The target was an AbiEi antitoxin C-terminal domain-containing protein from Actinomycetes, and the sequence used may represent a single domain of it. The site was a short helical stretch with its flanking loops, presenting a mixture of charged, polar and aromatic side chains.

Target sequence: MSVYLAWSSSPIAQGVAGPWVEVRSLAPGLAALESDASLSRVYHELKWSLPEDTALMVATLHDRPKLKGLSPGSTTWLRDRLPAATGEATGEATGEHEREGGQ

Starting design, a 94-residue minibinder: NFKLIALLAFARLIIFYFSKGDDKKGEKYAYDFFGVLPFLSKSEIRTLSDSQLEILREALEKIEKYDYRVGGIFRNIYRKDYLKLWDVISNKLD

Predicted starting complex, target first:
């Protein structure tokens, strides 16, 4: 099971059909997708749900991103599906631990 | 592998005719292309060189552009095989 982050120049509907368990709209052109499908499959299926000239980027999320001002429930949705980033995994924020995104 | 040879030949014809604006012939060879593709496994397609996979990618891009104009005929009829091929291309060329 993977979580993907998608940005599009067109709105991504929360109910869009595709090879995913769930799509969460984080903002009008920003969504997170929970799926067992590959990055390539998620990208192409999402692309085909959008108008031809729509810009689209899809990336795999490996841990919780930092966010502010997104749709209500976005932080909880991501927290429930992704581990904390490496410097935050245990709730410890002491000193010399390396801080990097992804796991 | 005669199926791979046929697939590449149809891909080159797709590229050629769509590039000339001959949508009728481009579409014809797109049907031939998707007619062969179900008989090829991912492992067979992976045996192609990177340059051969680039040819398949270009053909798919030409088909996709045409497909938007005709309401998604190929991506709806051949969705599974369309995605199978993209899976191989993305894994080898990304």
């Amino acid at each position: 099971m993977s979580v993907y982050l998608a940005w599009s120049s067109s709105p991504i509907a929360q109910g869009v059909a595709g090879p995913w368990v769930e799509v969460r709209s984080l903002a009008p052109g920003l969504a997170a997708l929970e799926s067992d499908a590959s990055l390539s499959r998620v990208y192409h299926e999402l692309k085909w749900s959008l108008p031809e000239d729509t810009a689209l980027m899809v990336a795999t999320l490996h841990d919780r991103p930092k966010l502010k001002g997104l749709s209500p429930g976005s932080t909880t949705w991501l927290r429930d599906r992704l581990p904390a980033a490496t410097g935050e995994a245990t709730g410890e924020a002491t000193g010399e631990h390396e801080r990097e995104g992804g796991q | 592998n005669f199926k791979l040879i046929a697939l590449l030949a149809f891909a080159r014809l797709i590229i050629f005719y769509f590039s000339k604006g001959d949508d009728k012939k481009g579409e014809k060879y797109a049907y031939d292309f998707f007619g062969v593709l179900p008989f090829l496994s991912k492992s067979e397609i992976r045996t192609l060189s990177d340059s051969q996979l680039e040819i398949l990618r270009e053909a798919l891009e030409k088909i996709e552009k045409y497909d938007y104009r005709v309401g998604g005929i190929f991506r709806n009829i051949y969705r599974k095989d369309y995605l199978k091929l993209w899976d191989v291309i993305s894994n080898k060329l990304d």

On the target, Ser40, Arg41, His44, Glu45, Lys47 and Trp48 formed the helical part of the site, while Ser38, Leu50, Pro51 and Glu52 lay in loops. Every structure and binding outcome described here was computed, and none was measured. Each mutant was made from, and compared with, the best design up to that point, termed the working design. The starting design, which first held this role, could not be placed on the target with confidence.

The W86N substitution replaced Trp86, in helix 5 of the binder, with a small polar residue. The contacts of the tryptophan could not be assigned in the starting design. In terms of predicted binding, W86N was a step backward from the working design. The mutant also lacked a reliable pose, so the loss of a large aromatic surface was only a possible explanation.

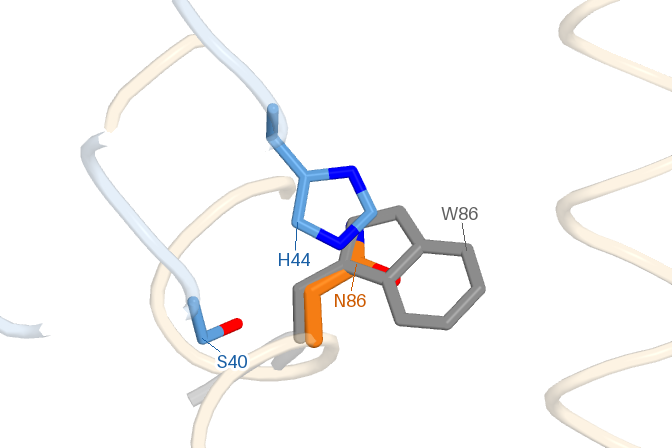
W86N is shown with target Ser40 and His44, with the old side chain in gray, the new one in orange and target residues in blue, as in all close-ups. Each close-up shows one of several predicted models, with close polar atoms joined by dashes; the description keeps to bonds found in a majority of the models.

I77K put a positive charge in place of the hydrophobic Ile77 in binder helix 5, whose contacts were likewise undefined. The resulting binder was predicted to be on par with the working design, and the substitution was not retained. Its placement remained uncertain, leaving no contacts to interpret.

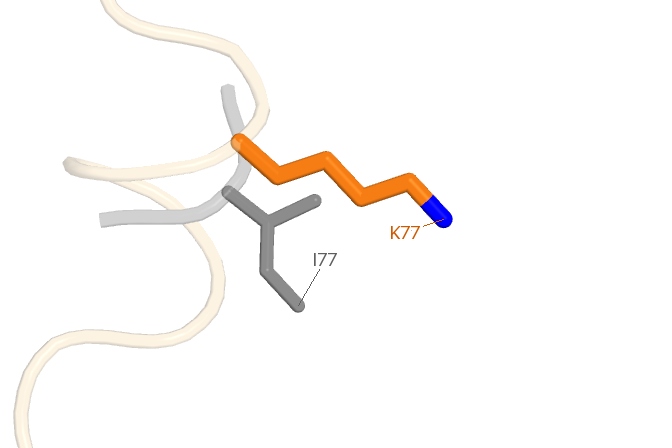
I77K is shown with no target residue close enough to be drawn.

W86H exchanged binder Trp86, still without assignable contacts, for a smaller and more polar ring. Compared with the working design, this mutant was predicted to bind more weakly. No dependable pose emerged, although the result suggested that histidine, like asparagine, could not supply the bulk or hydrophobicity of an indole.

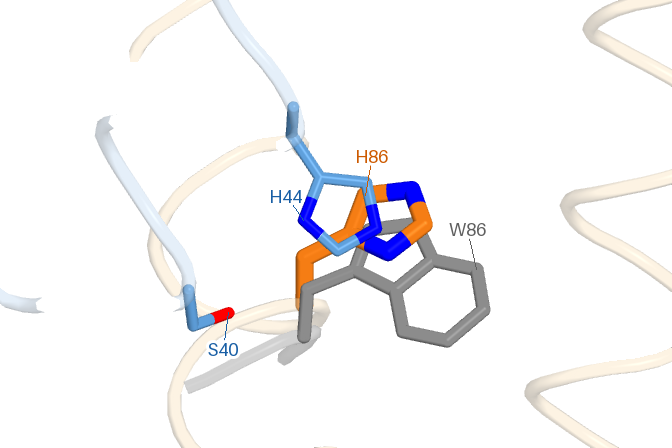
W86H is shown with target Ser40 and His44.

E64F replaced the acidic Glu64 in binder helix 4, which had no established partner in the starting design, with an aromatic residue. For modelled binding, this was a setback relative to the working design. The mutant could not be positioned reliably either, and the structural cause was unresolved.

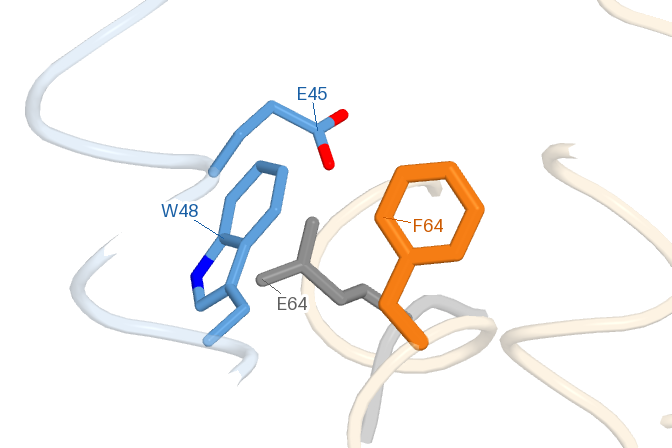
E64F is shown with target Glu45 and Trp48, with the old binder laid onto the new pose.

K80E reversed the charge of Lys80 in binder helix 5, another residue whose contacts were unknown. The binder was predicted to be tighter than the working design, and K80E was carried forward. The complex now had a confident pose, in which Glu80 formed a salt bridge with target Arg41. A lysine near that arginine would probably have been repelled, so the reversal may have turned an unfavorable pairing into an attractive one.

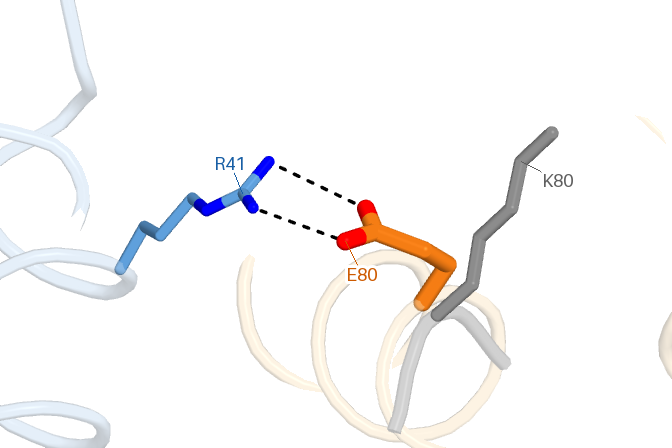
K80E is shown with target Arg41.

R79Y altered the adjacent binder residue, Arg79, which formed a salt bridge with target Glu45 and lay against target Trp48. Relative to the working design, the mutant was expected to bind more weakly. Its pose was no longer well defined. Tyrosine can pack against a tryptophan but carries no positive charge, which made the loss of the Glu45 pairing a plausible cause.

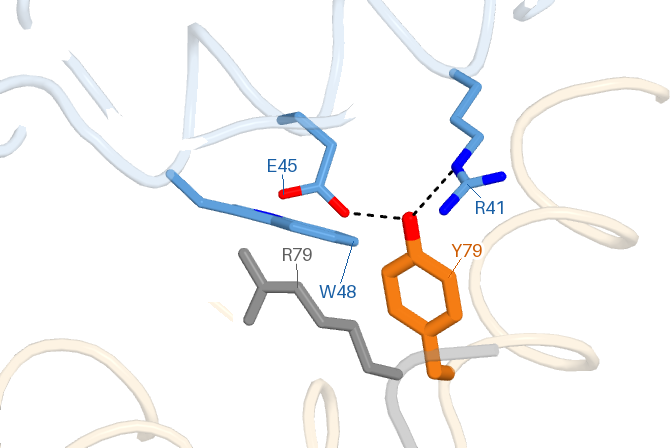
R79Y is shown with target Arg41, Glu45 and Trp48.

S90L placed a leucine at Ser90 in binder helix 5, where the serine hydrogen-bonded to target Ser40. In terms of predicted binding, S90L was a large step backward from the working design. The mutant had no trustworthy placement. A bulkier side chain unable to hydrogen-bond was probably ill suited to this polar end of the site.

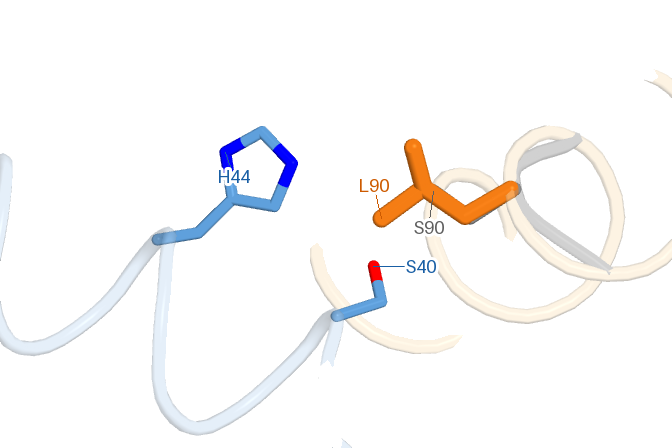
S90L is shown with target Ser40 and His44, with the mutant laid onto the earlier design's pose.

Y68K introduced a lysine at Tyr68 in binder helix 4, where the tyrosine rested against Glu52 in a target loop. The binder was computed to be far looser than the working design. No reliable pose was obtained. Although lysine might in principle pair with the glutamate, its flexible chain apparently could not make up for the ring.

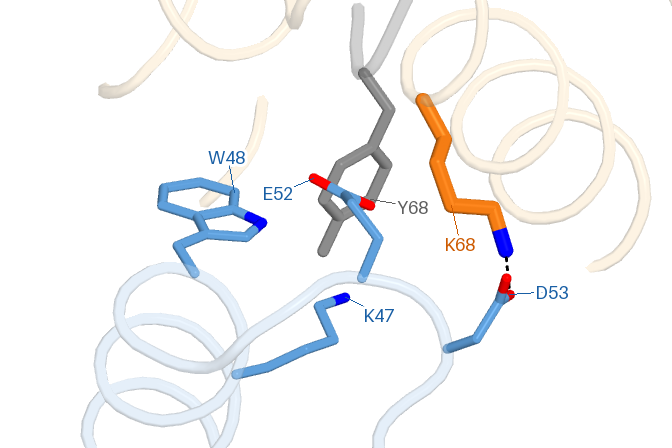
Y68K is shown with target Lys47, Trp48, Glu52 and Asp53.

Y82M replaced Tyr82 in binder helix 5, which packed against target Trp48, with a slimmer, flexible hydrophobic residue. Against the working design, the mutant was predicted to bind much more tightly, and K80E/Y82M became the working design. Met82 kept the Trp48 contact, while the interface shifted elsewhere. In binder helix 4, Glu64 came to rest on Trp48, and Tyr68 gained a hydrogen bond to the backbone of target Leu50 and a contact with target Pro51. In helix 5, Leu83 lost its contact with target His44, and Asp87 its hydrogen bond to target Ser38. Methionine may have accommodated the indole more easily, allowing helix 4 to settle against the target.

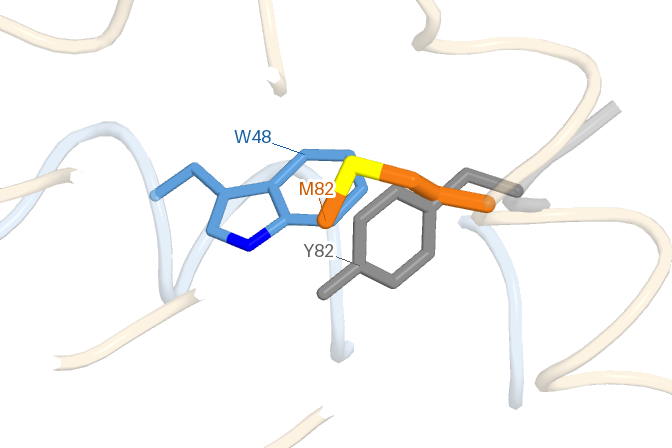
Y82M is shown with target Trp48.

Y68K was then examined in this background, where binder Tyr68 hydrogen-bonded to the backbone of target Lys47 and Leu50 and contacted Pro51 and Glu52. For predicted binding, the substitution was a loss relative to the working design. Lys68 kept the backbone hydrogen bonds and the Glu52 contact, but touched Trp48 instead of Pro51. Binder Lys65 also gained packing and a salt bridge with Glu52. These additions apparently did not offset the removal of a rigid aromatic ring.

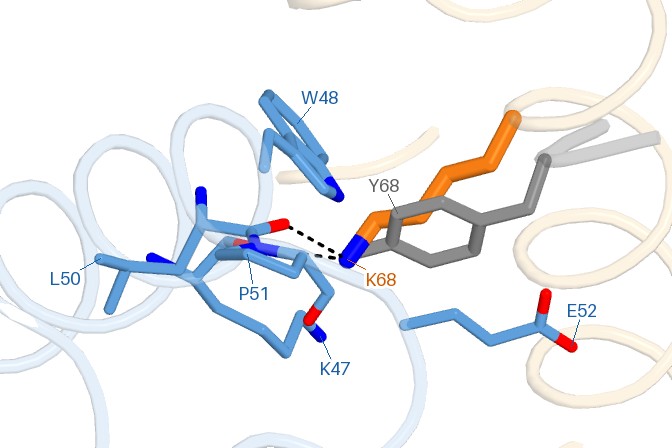
Y68K is shown with target Lys47, Trp48, Leu50, Pro51 and Glu52.

R79W put a tryptophan in place of binder Arg79, which lay along target Glu45 and Trp48 and formed a salt bridge with the former. The binder was predicted to be much looser than the working design. It could no longer be placed with confidence, possibly because the bulky, neutral indole both removed the charge pair and fitted poorly.

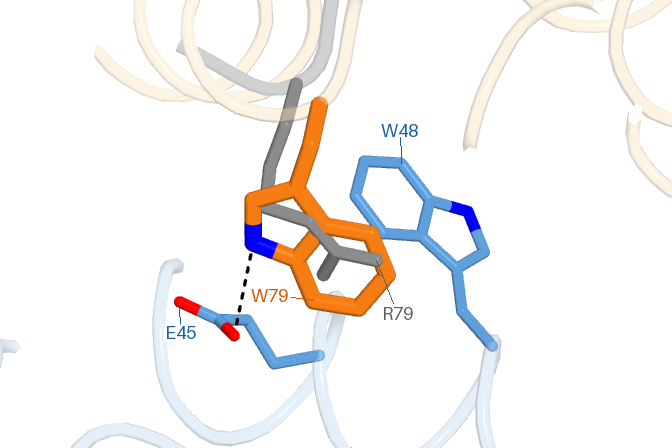
R79W is shown with target Glu45 and Trp48.

L83F enlarged Leu83 in binder helix 5, which nestled against target Arg41, Glu45 and Trp48. Compared with the working design, the mutant was modelled as binding far more weakly. Phe83 retained only the Arg41 contact. The larger, flat ring probably could not occupy the space that leucine filled at the center of the site.

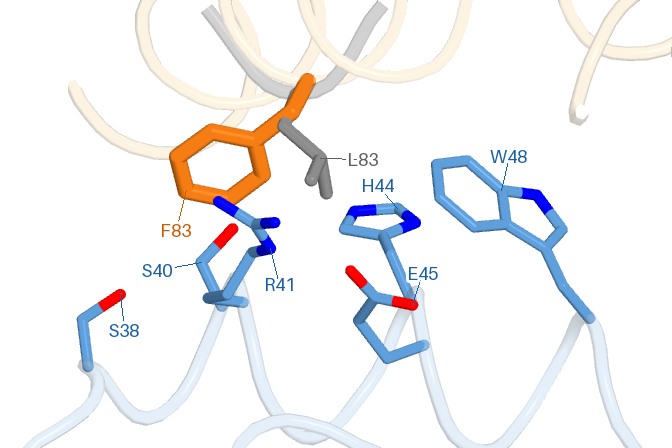
L83F is shown with target Ser38, Ser40, Arg41, His44, Glu45 and Trp48.

R79H substituted histidine for binder Arg79, the partner of target Glu45 and Trp48. In terms of computed binding, this was a step down from the working design. His79 still touched Trp48 and made a hydrogen bond to Glu45, but the salt bridge was gone. A shorter, mostly neutral side chain seemed to be only a partial replacement for arginine.

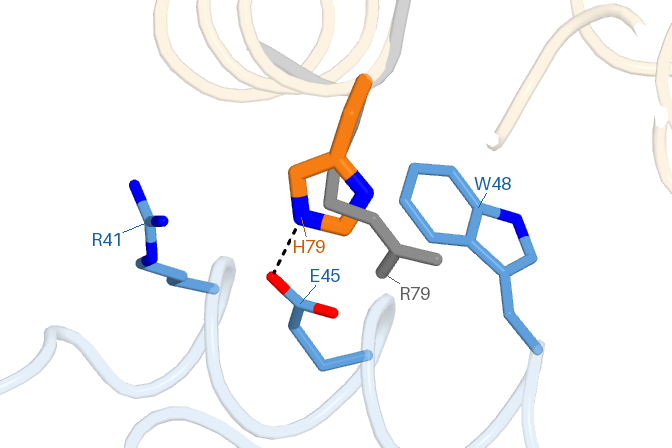
R79H is shown with target Arg41, Glu45 and Trp48.

R79L placed a purely aliphatic residue at the same binder position, where arginine paired with Glu45 and contacted Trp48. The resulting binder was expected to be far looser than the working design. Leu79 touched Trp48 alone, and binder Tyr68 lost its contact with target Pro51. Together with the other substitutions at position 79, this suggested that packing on Trp48 was insufficient without the charge interaction with Glu45.

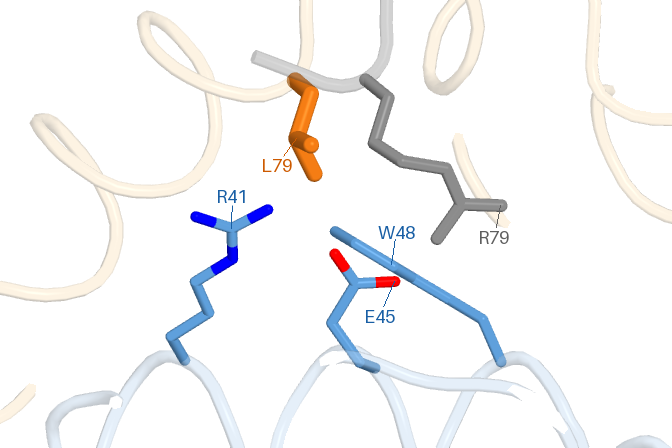
R79L is shown with target Arg41, Glu45 and Trp48.

S90D introduced a carboxylate at binder Ser90, which in this background only grazed target Ser40 and His44. Relative to the working design, the mutant was predicted to bind much more tightly, and K80E/Y82M/S90D was carried forward. Asp90 hydrogen-bonded to both residues and also packed against Ser40. Its slightly longer reach and strong hydrogen-bond acceptors probably suited these polar partners, which leucine could not have satisfied.

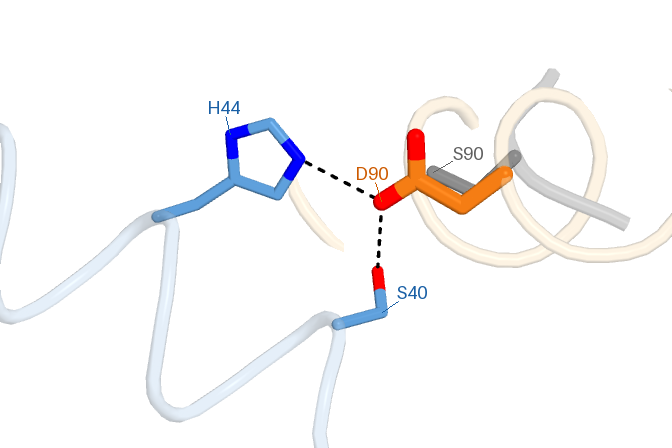
S90D is shown with target Ser40 and His44.

M82Y restored tyrosine at binder position 82, where methionine lay against target Trp48. For predicted binding, the reversion was a step backward from the working design. Tyr82 also contacted Trp48, but binder Glu64 shifted its packing from Trp48 to target Lys47. This agreed with the earlier inference that methionine acted partly through the seating of helix 4.

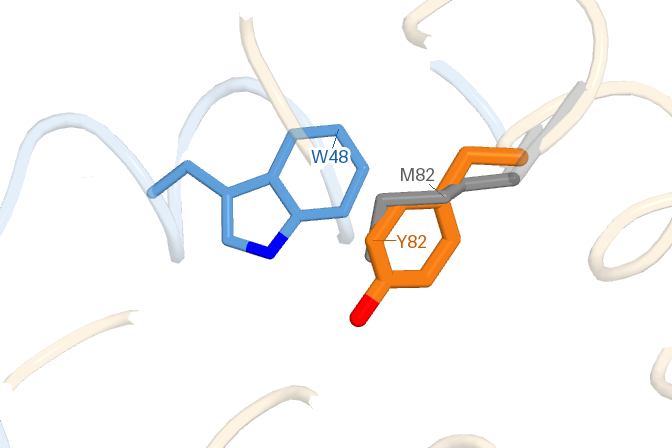
M82Y is shown with target Trp48.

D87S removed the charge from Asp87 in binder helix 5, which made only glancing contact with target Ser38 and Ser40. The binder was computed to be on par with the working design, which was left unchanged. Ser87 merely brushed Ser40, suggesting that neither side chain contributed much at this position.

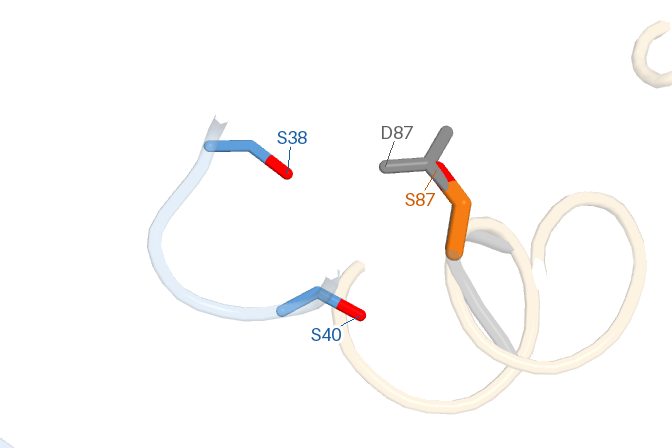
D87S is shown with target Ser38 and Ser40.

Y68F removed the hydroxyl from binder Tyr68, which hydrogen-bonded to the backbone of target Lys47 and Leu50 and rested on Pro51 and Glu52. The mutant and the working design were predicted to bind about equally, and tyrosine was kept. Phe68 retained only the Glu52 contact. Since lysine had preserved the hydrogen bonds yet fared worse, the aromatic ring appeared to matter more than those bonds.

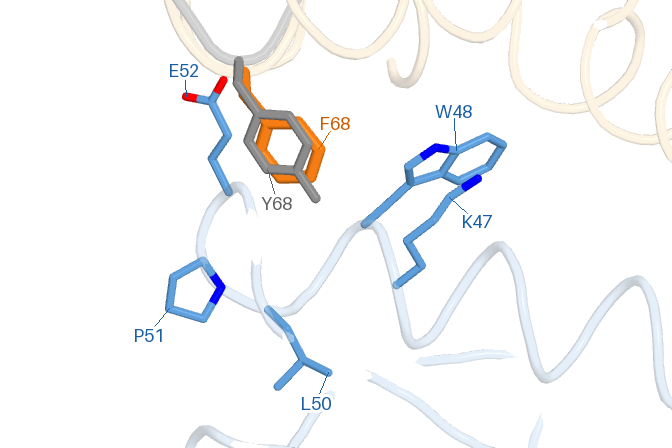
Y68F is shown with target Lys47, Trp48, Leu50, Pro51 and Glu52.

W86N was examined again in the K80E/Y82M/S90D background, where binder Trp86 packed against target His44. In terms of modelled binding, it was a setback from the working design. Asn86 still touched His44, so a change of partners did not explain the result. The broader indole may simply have covered the histidine better, consistent with the earlier asparagine and histidine mutants.

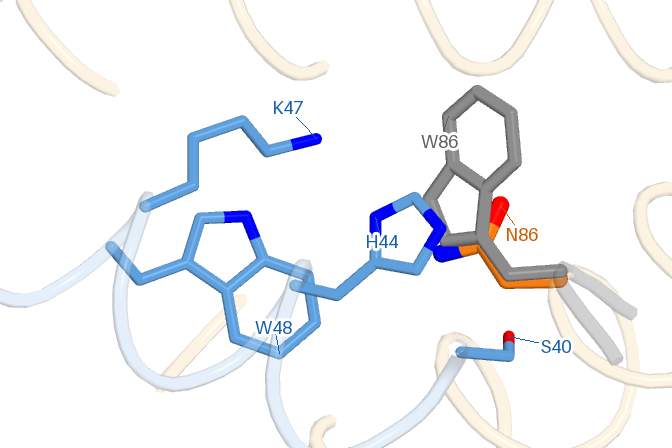
W86N is shown with target Ser40, His44, Lys47 and Trp48.

The best design of the series was K80E/Y82M/S90D. It had a confidently modelled interface and was predicted to bind far better than the starting design.

Final sequence: NFKLIALLAFARLIIFYFSKGDDKKGEKYAYDFFGVLPFLSKSEIRTLSDSQLEILREALEKIEKYDYRVGGIFRNIYREDMLKLWDVIDNKLD

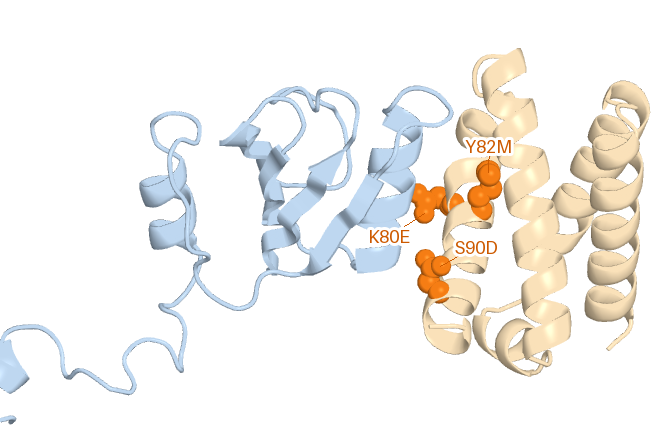
The whole final complex is shown with the target in pale blue, the binder in pale orange and the side chains that differ from the starting design as orange spheres.

Overall, the predictions favored a binder that surrounded target Trp48 with well-fitting side chains and complemented the charged and polar residues nearby. Binder helix 5 carried most of the interface, with Arg75, Arg79, Met82 and Leu83 all contacting Trp48. Methionine was preferred to tyrosine at position 82, and leucine to phenylalanine at position 83. Arg79 and Glu80 supplied opposite charges for target Glu45 and Arg41, respectively. Farther along, the models favored the large ring of Trp86 against target His44 and the carboxylate of Asp90 beside target Ser40 and His44. In binder helix 4, either tyrosine or phenylalanine served at position 68, next to target Glu52. Glu64 formed a salt bridge with target Lys47 and both hydrogen-bonded to and packed against Trp48, although it was varied only in the starting design.

The predictions disfavored replacing binder Arg79 with aromatic or aliphatic residues, placing lysine at position 68 or 80, shrinking Trp86, or introducing the hydrophobic residues tested at positions 64 and 90. Aromatic side chains at positions 82 and 83 were also unfavorable, whereas the single substitutions examined at positions 77 and 87 made little predicted difference.